The nanobody studied here covers one face of a helix in HPr, a phosphocarrier protein from Bacillales, along with part of the neighboring N-terminal strand. This surface mixes acidic side chains and glutamines with exposed hydrophobic ones. All structures here are computed, and every verdict on binding comes from a prediction, not a measurement.

Target sequence: MVEKIYTITSGSGLHTRPSTLLVNTITSFTSEVFIEYKNKQINLKSIIGVMSLGIPEGAKVKVTAEGYDSVQVIESIDMVMQQEGLGVW

Starting nanobody: QVQLQESGGGLVQAGGSLRLSCAASGSTDSITRNGWYRQAPGKEREFVAGILSNGATYYADSVKGRFTISRDNDTVYLQMNSLKPEDTAVYYCAAHVYDYSRPGKFSEYWGQGTQVTVSS

Numbering runs sequentially along each chain, without an antibody scheme. Target residues are marked as HPr's, and all others are the nanobody's. Each step makes substitutions in the best design so far, called the reference, and is compared with it.

What does Y58F/E108D do to the starting design? Y58 in CDR2 rests against HPr M79 and Q83, while E108 in CDR3 has no steady partner. The pair is predicted to diminish binding. F58 keeps the same neighbors and D108 remains unengaged, so the contacts do not explain the decline.

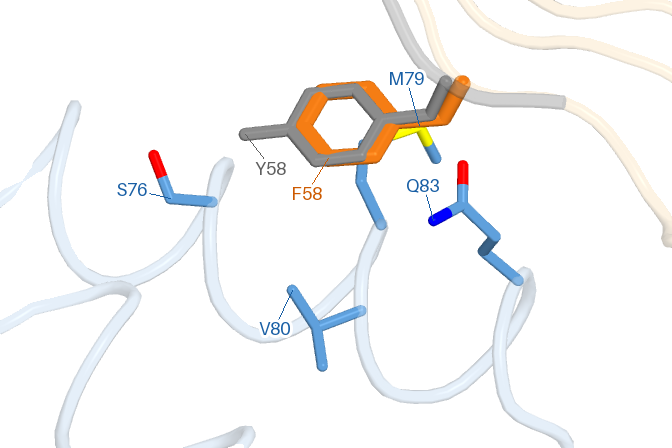
Y58F beside HPr S76, M79, V80 and Q83, with the old side chain gray, the new one orange and target residues blue. Throughout, dashed lines are the polar contacts of just the one model drawn; the discussion ignores those that don't recur across predictions.

How does L52M/H96F fare? L52 in CDR2 lies against HPr E75, S76 and M79, and H96 in CDR3 grazes HPr E75 and D78. The variant is a poorer predicted binder. M52 retains leucine's contacts, whereas F96 finds no lasting partner. Losing a polar group near the acids may matter in this design, though neither substitution is tested alone.

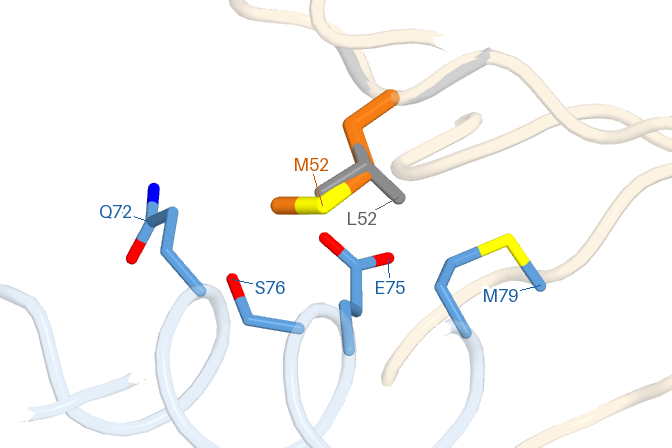
L52M beside HPr Q72, E75, S76 and M79.

What happens with Y58G/F106V? Y58 covers HPr M79 and Q83, and F106 in CDR3 sits among HPr V2, V71, I74 and E75. This step is predicted to be severely damaging. The nanobody can no longer be placed reliably, plausibly because two rings that bury hydrophobic surface disappear together.

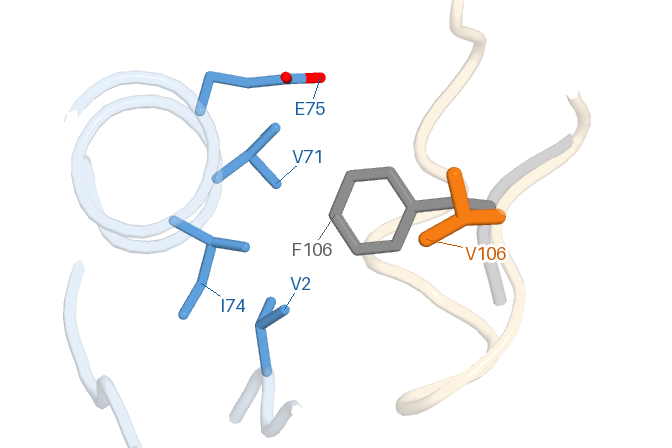
F106V laid onto the reference pose, with HPr V2, V71, I74 and E75.

What comes of Y58Q/Y100R? Y58 contacts HPr M79 and Q83, while Y100 in CDR3 only brushes HPr V71. The variant underperforms badly in silico. It adopts a different pose, with Q58 hydrogen-bonding to HPr D78 and R100 just reaching HPr Q83. Glutamine may be too polar and flexible to hold the ring's place, although the arginine could also drive the shift.

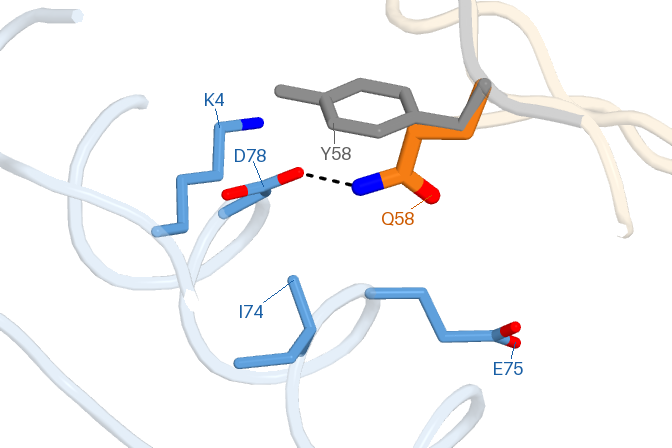
Y58Q with HPr K4, I74, E75 and D78, the old binder laid onto the new pose.

How does L52G/Y58L compare? Both original side chains touch HPr M79, with L52 also meeting HPr E75 and S76, and Y58 meeting HPr Q83. Predicted binding diminishes sharply, and no dependable pose emerges. Glycine removes one side chain and leucine lacks the other's flat face, which probably leaves the target's methionine poorly covered.

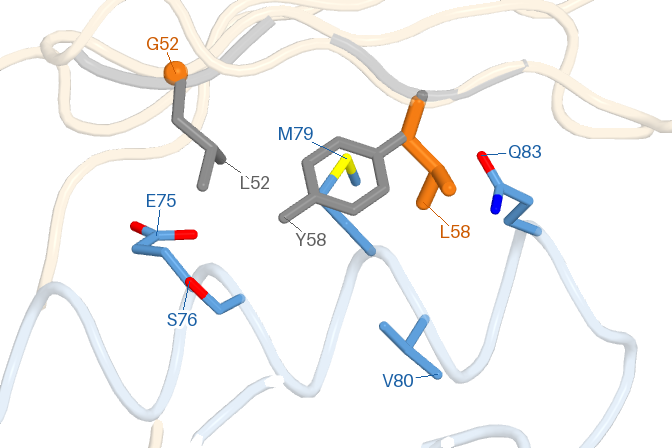
L52G/Y58L laid onto the reference pose, with HPr E75, S76, M79, V80 and Q83.

What is the effect of Y58S/F106L? Y58 lies over HPr M79 and Q83, and F106 over HPr V2, V71, I74 and E75. The result is a far poorer predicted binder, with an uncertain position on the target. A small hydroxyl side chain and an aliphatic one apparently cannot stand in for the two rings at once.

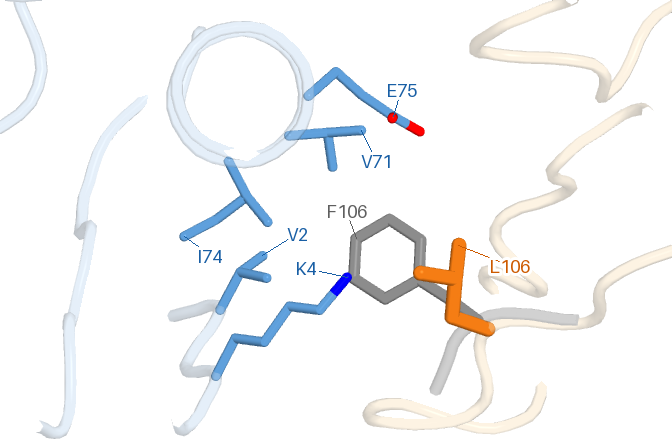
F106L laid onto the reference pose, with HPr V2, K4, V71, I74 and E75.

What does R33H/E108D change? R33 in CDR1 forms salt bridges with HPr E75 and D78 and touches HPr M79, but sits near the like charge of HPr K4. E108 has no steady contact. The pair is predicted to boost binding and becomes the reference.

H33 lies against both acids and hydrogen-bonds to HPr D78, while D108 hydrogen-bonds to HPr W89. S53 gains backbone and side-chain hydrogen bonds to HPr E75 as T32 loses its own. Histidine, shorter and mostly neutral, may relieve the repulsion and let this network form.

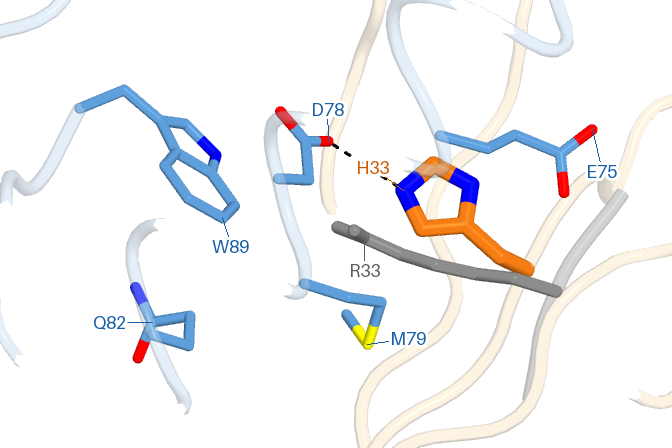
R33H beside HPr E75, D78, M79, Q82 and W89.

Where does Y98L/D108Y lead? Y98 in CDR3 rests on HPr V2 and V71, and D108 hydrogen-bonds to HPr W89. The substitutions are predicted to be tolerated, with no clear gain, so the reference stays. L98 only skims the valines and F106 loses HPr V71, but Y108 leans on HPr W89, H33 reaches HPr M79, and H96 hydrogen-bonds to HPr K4 and D78. Gains and losses may cancel.

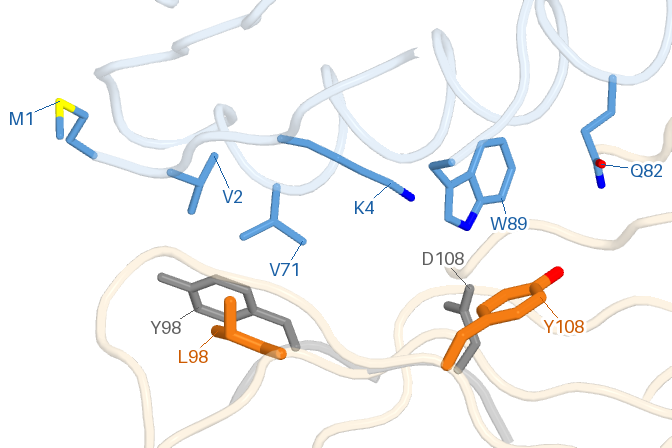
Y98L/D108Y with HPr M1, V2, K4, V71, Q82 and W89.

What about L52M/G104S? L52 now touches HPr E75 and M79, and G104 in CDR3 grazes HPr M1, V2 and E3. This variant outperforms the reference in silico and replaces it. M52 adds HPr S76, while S104 only brushes HPr M1. F106 gains HPr K4, and H33 picks up HPr M79 as F47 lets it go. Flexible methionine may fit the helix better here, although L52M also appears in an earlier losing pair and serine could contribute.

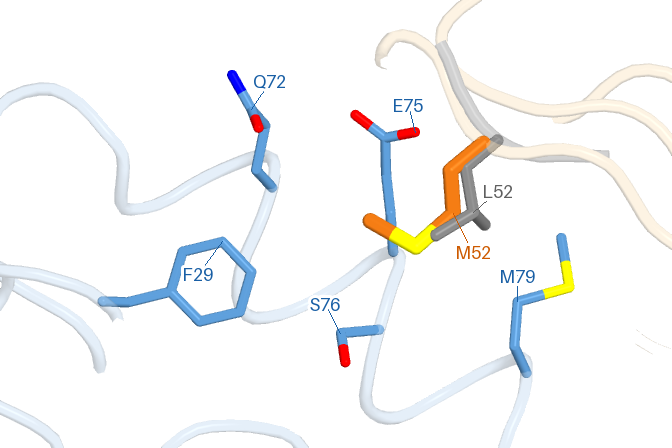
L52M beside HPr F29, Q72, E75, S76 and M79.

How does the design respond to I51W/Y58K? I51 in CDR2 makes only glancing contact with HPr M79, while Y58 covers HPr M79 and Q83. The step is predicted to be very damaging and leaves no trustworthy pose. Lysine puts a flexible, charged chain where a ring meets methionine, and bulky tryptophan may distort the loop. Either could be responsible.

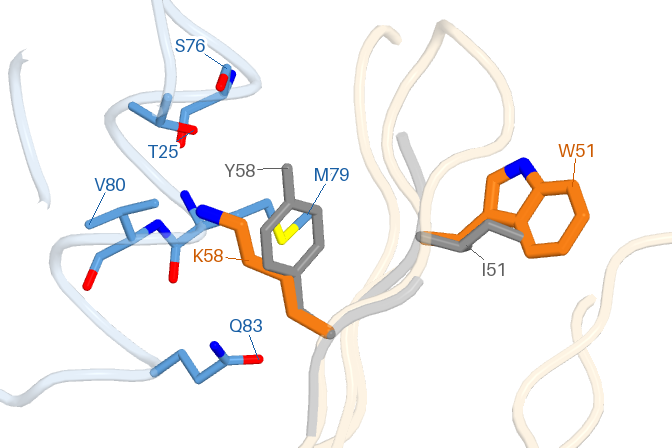
I51W/Y58K laid onto the reference pose, with HPr T25, S76, M79, V80 and Q83.

What follows from H33R/M52L, which restores two starting residues? H33 touches HPr E75, D78 and M79, hydrogen-bonding to the aspartate, and M52 spans HPr E75, S76 and M79. The reversal is predicted to be very harmful. R33 regains its salt bridges and its closeness to HPr K4, and L52 loses HPr S76. The hydrogen bonds from S53 and D108 vanish, while T32 bonds to HPr E75 and S104 to the backbone of HPr E3. This suggests that the network accompanying histidine is worth more than the salt bridges, though leucine may share the blame.

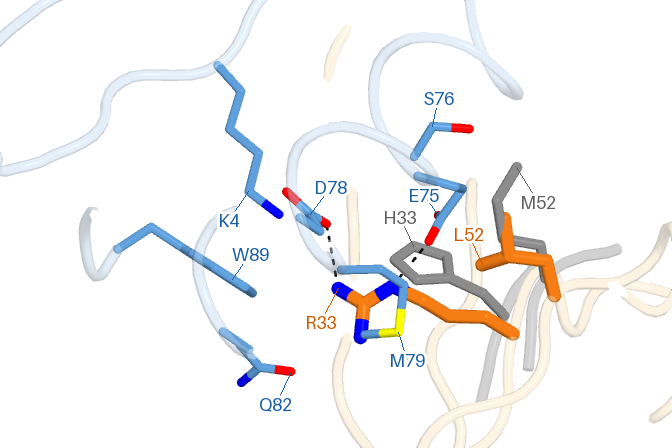
H33R/M52L with HPr K4, E75, S76, D78, M79, Q82 and W89.

What does G50A/Y98F bring? G50 in CDR2 just reaches HPr M79, and Y98 lies on HPr V2 and V71. The variant is a much poorer predicted binder, and its placement is unresolved. There are no contacts to explain so large a loss. The added methyl may crowd a tight spot, or the tyrosine hydroxyl may matter, though its loss is tolerated in the earlier pair containing Y98L.

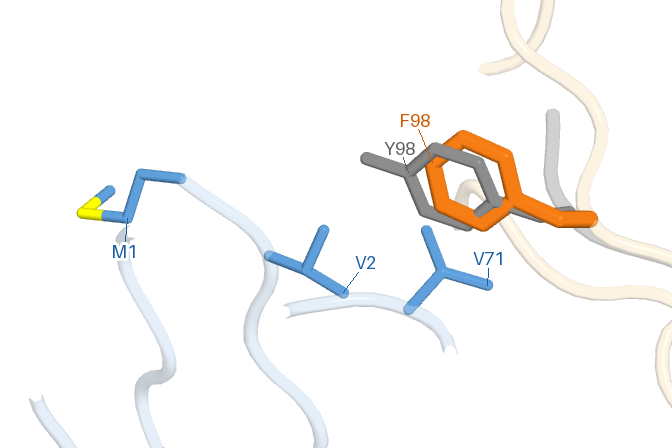
Y98F beside HPr M1, V2 and V71.

How does T32G/Y59A turn out? T32 in CDR1 touches HPr V71 and E75, and Y59 in CDR2 hydrogen-bonds to HPr Q83 through its backbone. These substitutions are predicted to diminish binding greatly, with no settled pose. Alanine can make the same backbone bond, so the cause may lie in lost threonine packing or in loops that hold their shape less well.

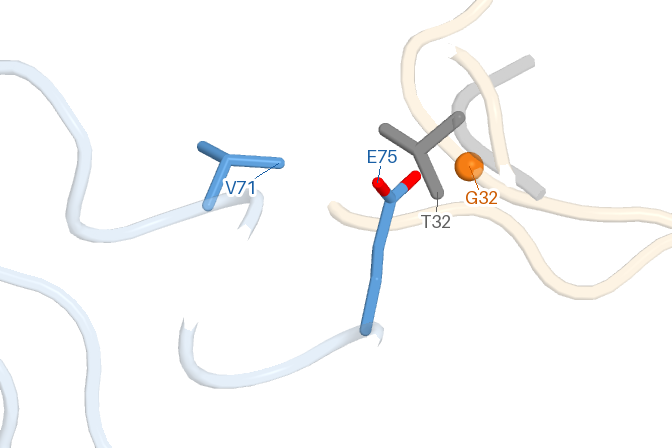
T32G beside HPr V71 and E75.

What results from Y58F/H96F? Y58 sits against HPr M79 and Q83, and H96 now grazes HPr W89. The pair is predicted to be advantageous and is carried forward in a new reference. F58 keeps both neighbors, while F96 and D108 now press against HPr W89. Each substitution appears in an earlier losing pair, but F96 has no partner in the starting background. Here its ring meets the target's tryptophan, a plausible source of the gain.

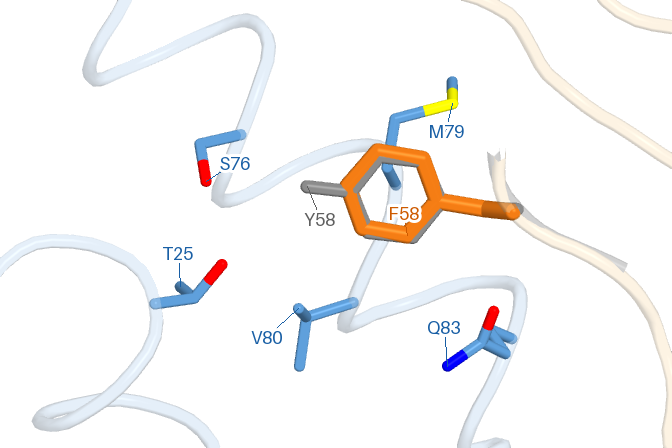
Y58F beside HPr T25, S76, M79, V80 and Q83.

What happens with F58T/D108P? F58 covers HPr M79 and Q83, and D108 both touches and hydrogen-bonds to HPr W89. In silico the variant underperforms by a wide margin and cannot be positioned with confidence. Threonine is probably too small to replace the ring, while proline removes the carboxylate and may bend CDR3.

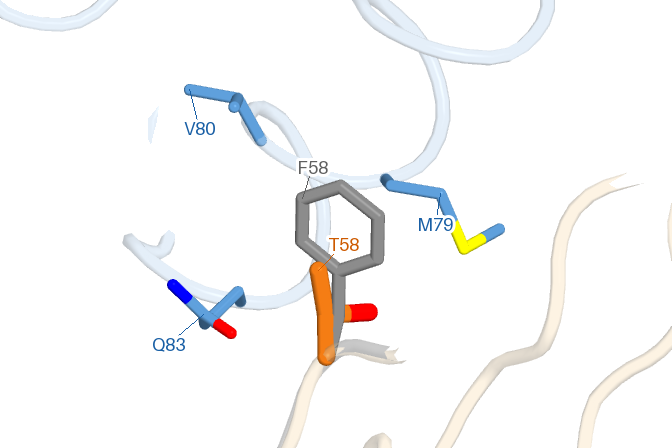
F58T laid onto the reference pose, with HPr M79, V80 and Q83.

How does M52T/Y100L fare? M52 spans HPr E75, S76 and M79, and Y100 now rests on HPr V71. The step is predicted to be harmless but no improvement, so the reference stands. T52 keeps only HPr E75, L100 skims HPr V71, and D108 loses its packing against HPr W89. The lost contacts seem dispensable, perhaps because F58 still covers HPr M79.

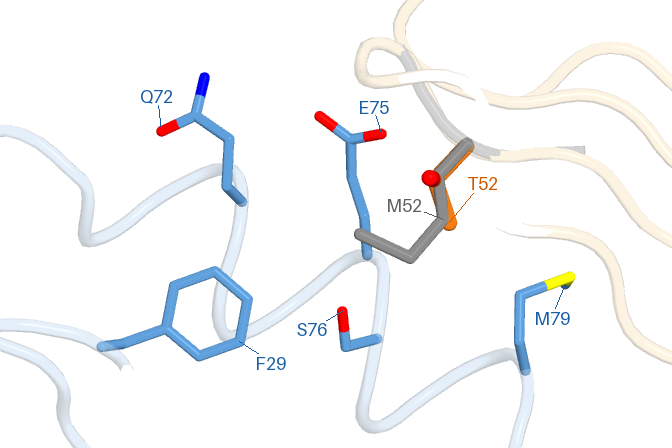
M52T beside HPr F29, Q72, E75, S76 and M79.

What is the effect of T32R/Y98H? T32 lies against HPr V71 and E75, and Y98 against HPr V2 and V71. This pair is predicted to be strongly harmful. Both new residues keep those neighbors, but M52 loses HPr S76 and S53 loses its backbone hydrogen bond to HPr E75. The long arginine may disturb the arrangement around that glutamate, and histidine may be too polar for the valines.

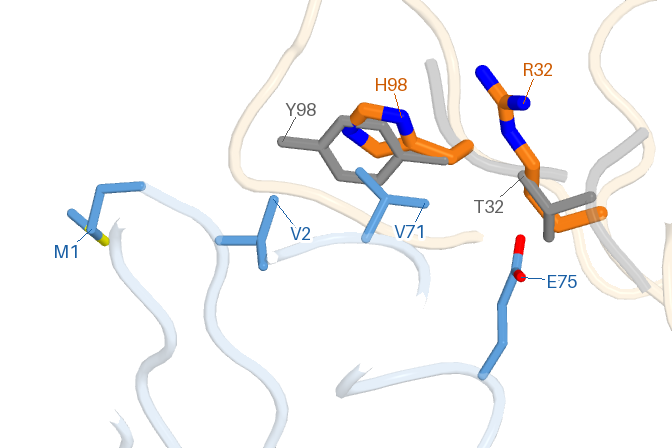
T32R/Y98H with HPr M1, V2, V71 and E75.

Where does I51L/S53D lead? I51 brushes HPr M79, and S53 in CDR2 holds HPr E75 through backbone and side-chain hydrogen bonds. A far poorer predicted binder results, with no reliable pose. Aspartate swaps a hydrogen-bond donor for a negative charge beside the glutamate, so repulsion is a likely cause, though I51L may contribute.

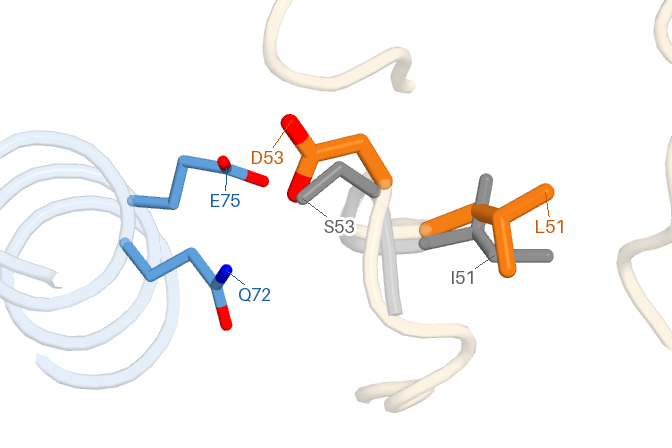
I51L/S53D laid onto the reference pose, with HPr Q72 and E75.

The best design overall is the one reached with Y58F/H96F. It carries R33H/L52M/Y58F/H96F/G104S/E108D and is a far better predicted binder than the start, with a confidently modeled interface.

Final nanobody: QVQLQESGGGLVQAGGSLRLSCAASGSTDSITHNGWYRQAPGKEREFVAGIMSNGATFYADSVKGRFTISRDNDTVYLQMNSLKPEDTAVYYCAAFVYDYSRPSKFSDYWGQGTQVTVSS

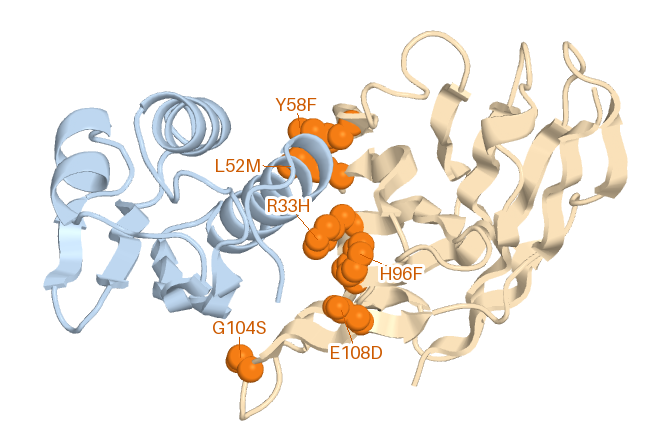
The final complex, with HPr pale blue, the nanobody pale orange and side chains that differ from the start as orange spheres.

Because every step pairs two substitutions, preferences at single positions are inferences. The predictions favor aromatic rings over HPr's hydrophobic patches: F58 on HPr M79 and Q83, F106 on HPr V2 and I74, Y98 on HPr V2 and V71, and F96 where it can reach HPr W89. Position 58 gives the most consistent pattern, since every variant with neither tyrosine nor phenylalanine there fares far worse. Positions 52 and 100 appear more forgiving, accepting threonine and leucine together.

Around the target's acids, the predictions favor compact, mostly neutral hydrogen-bonding side chains, with H33 at HPr D78 and S53 at HPr E75, and T32 packed alongside. Hydrogen bonds from Y37 to HPr Q82, the Y59 backbone to HPr Q83 and D108 to HPr W89 complete the interface. The predictions argue against arginine at 32 or 33, an acid at 53, a smaller aliphatic residue at 106, glycine at 32 or 52, and added bulk at 50 or 51.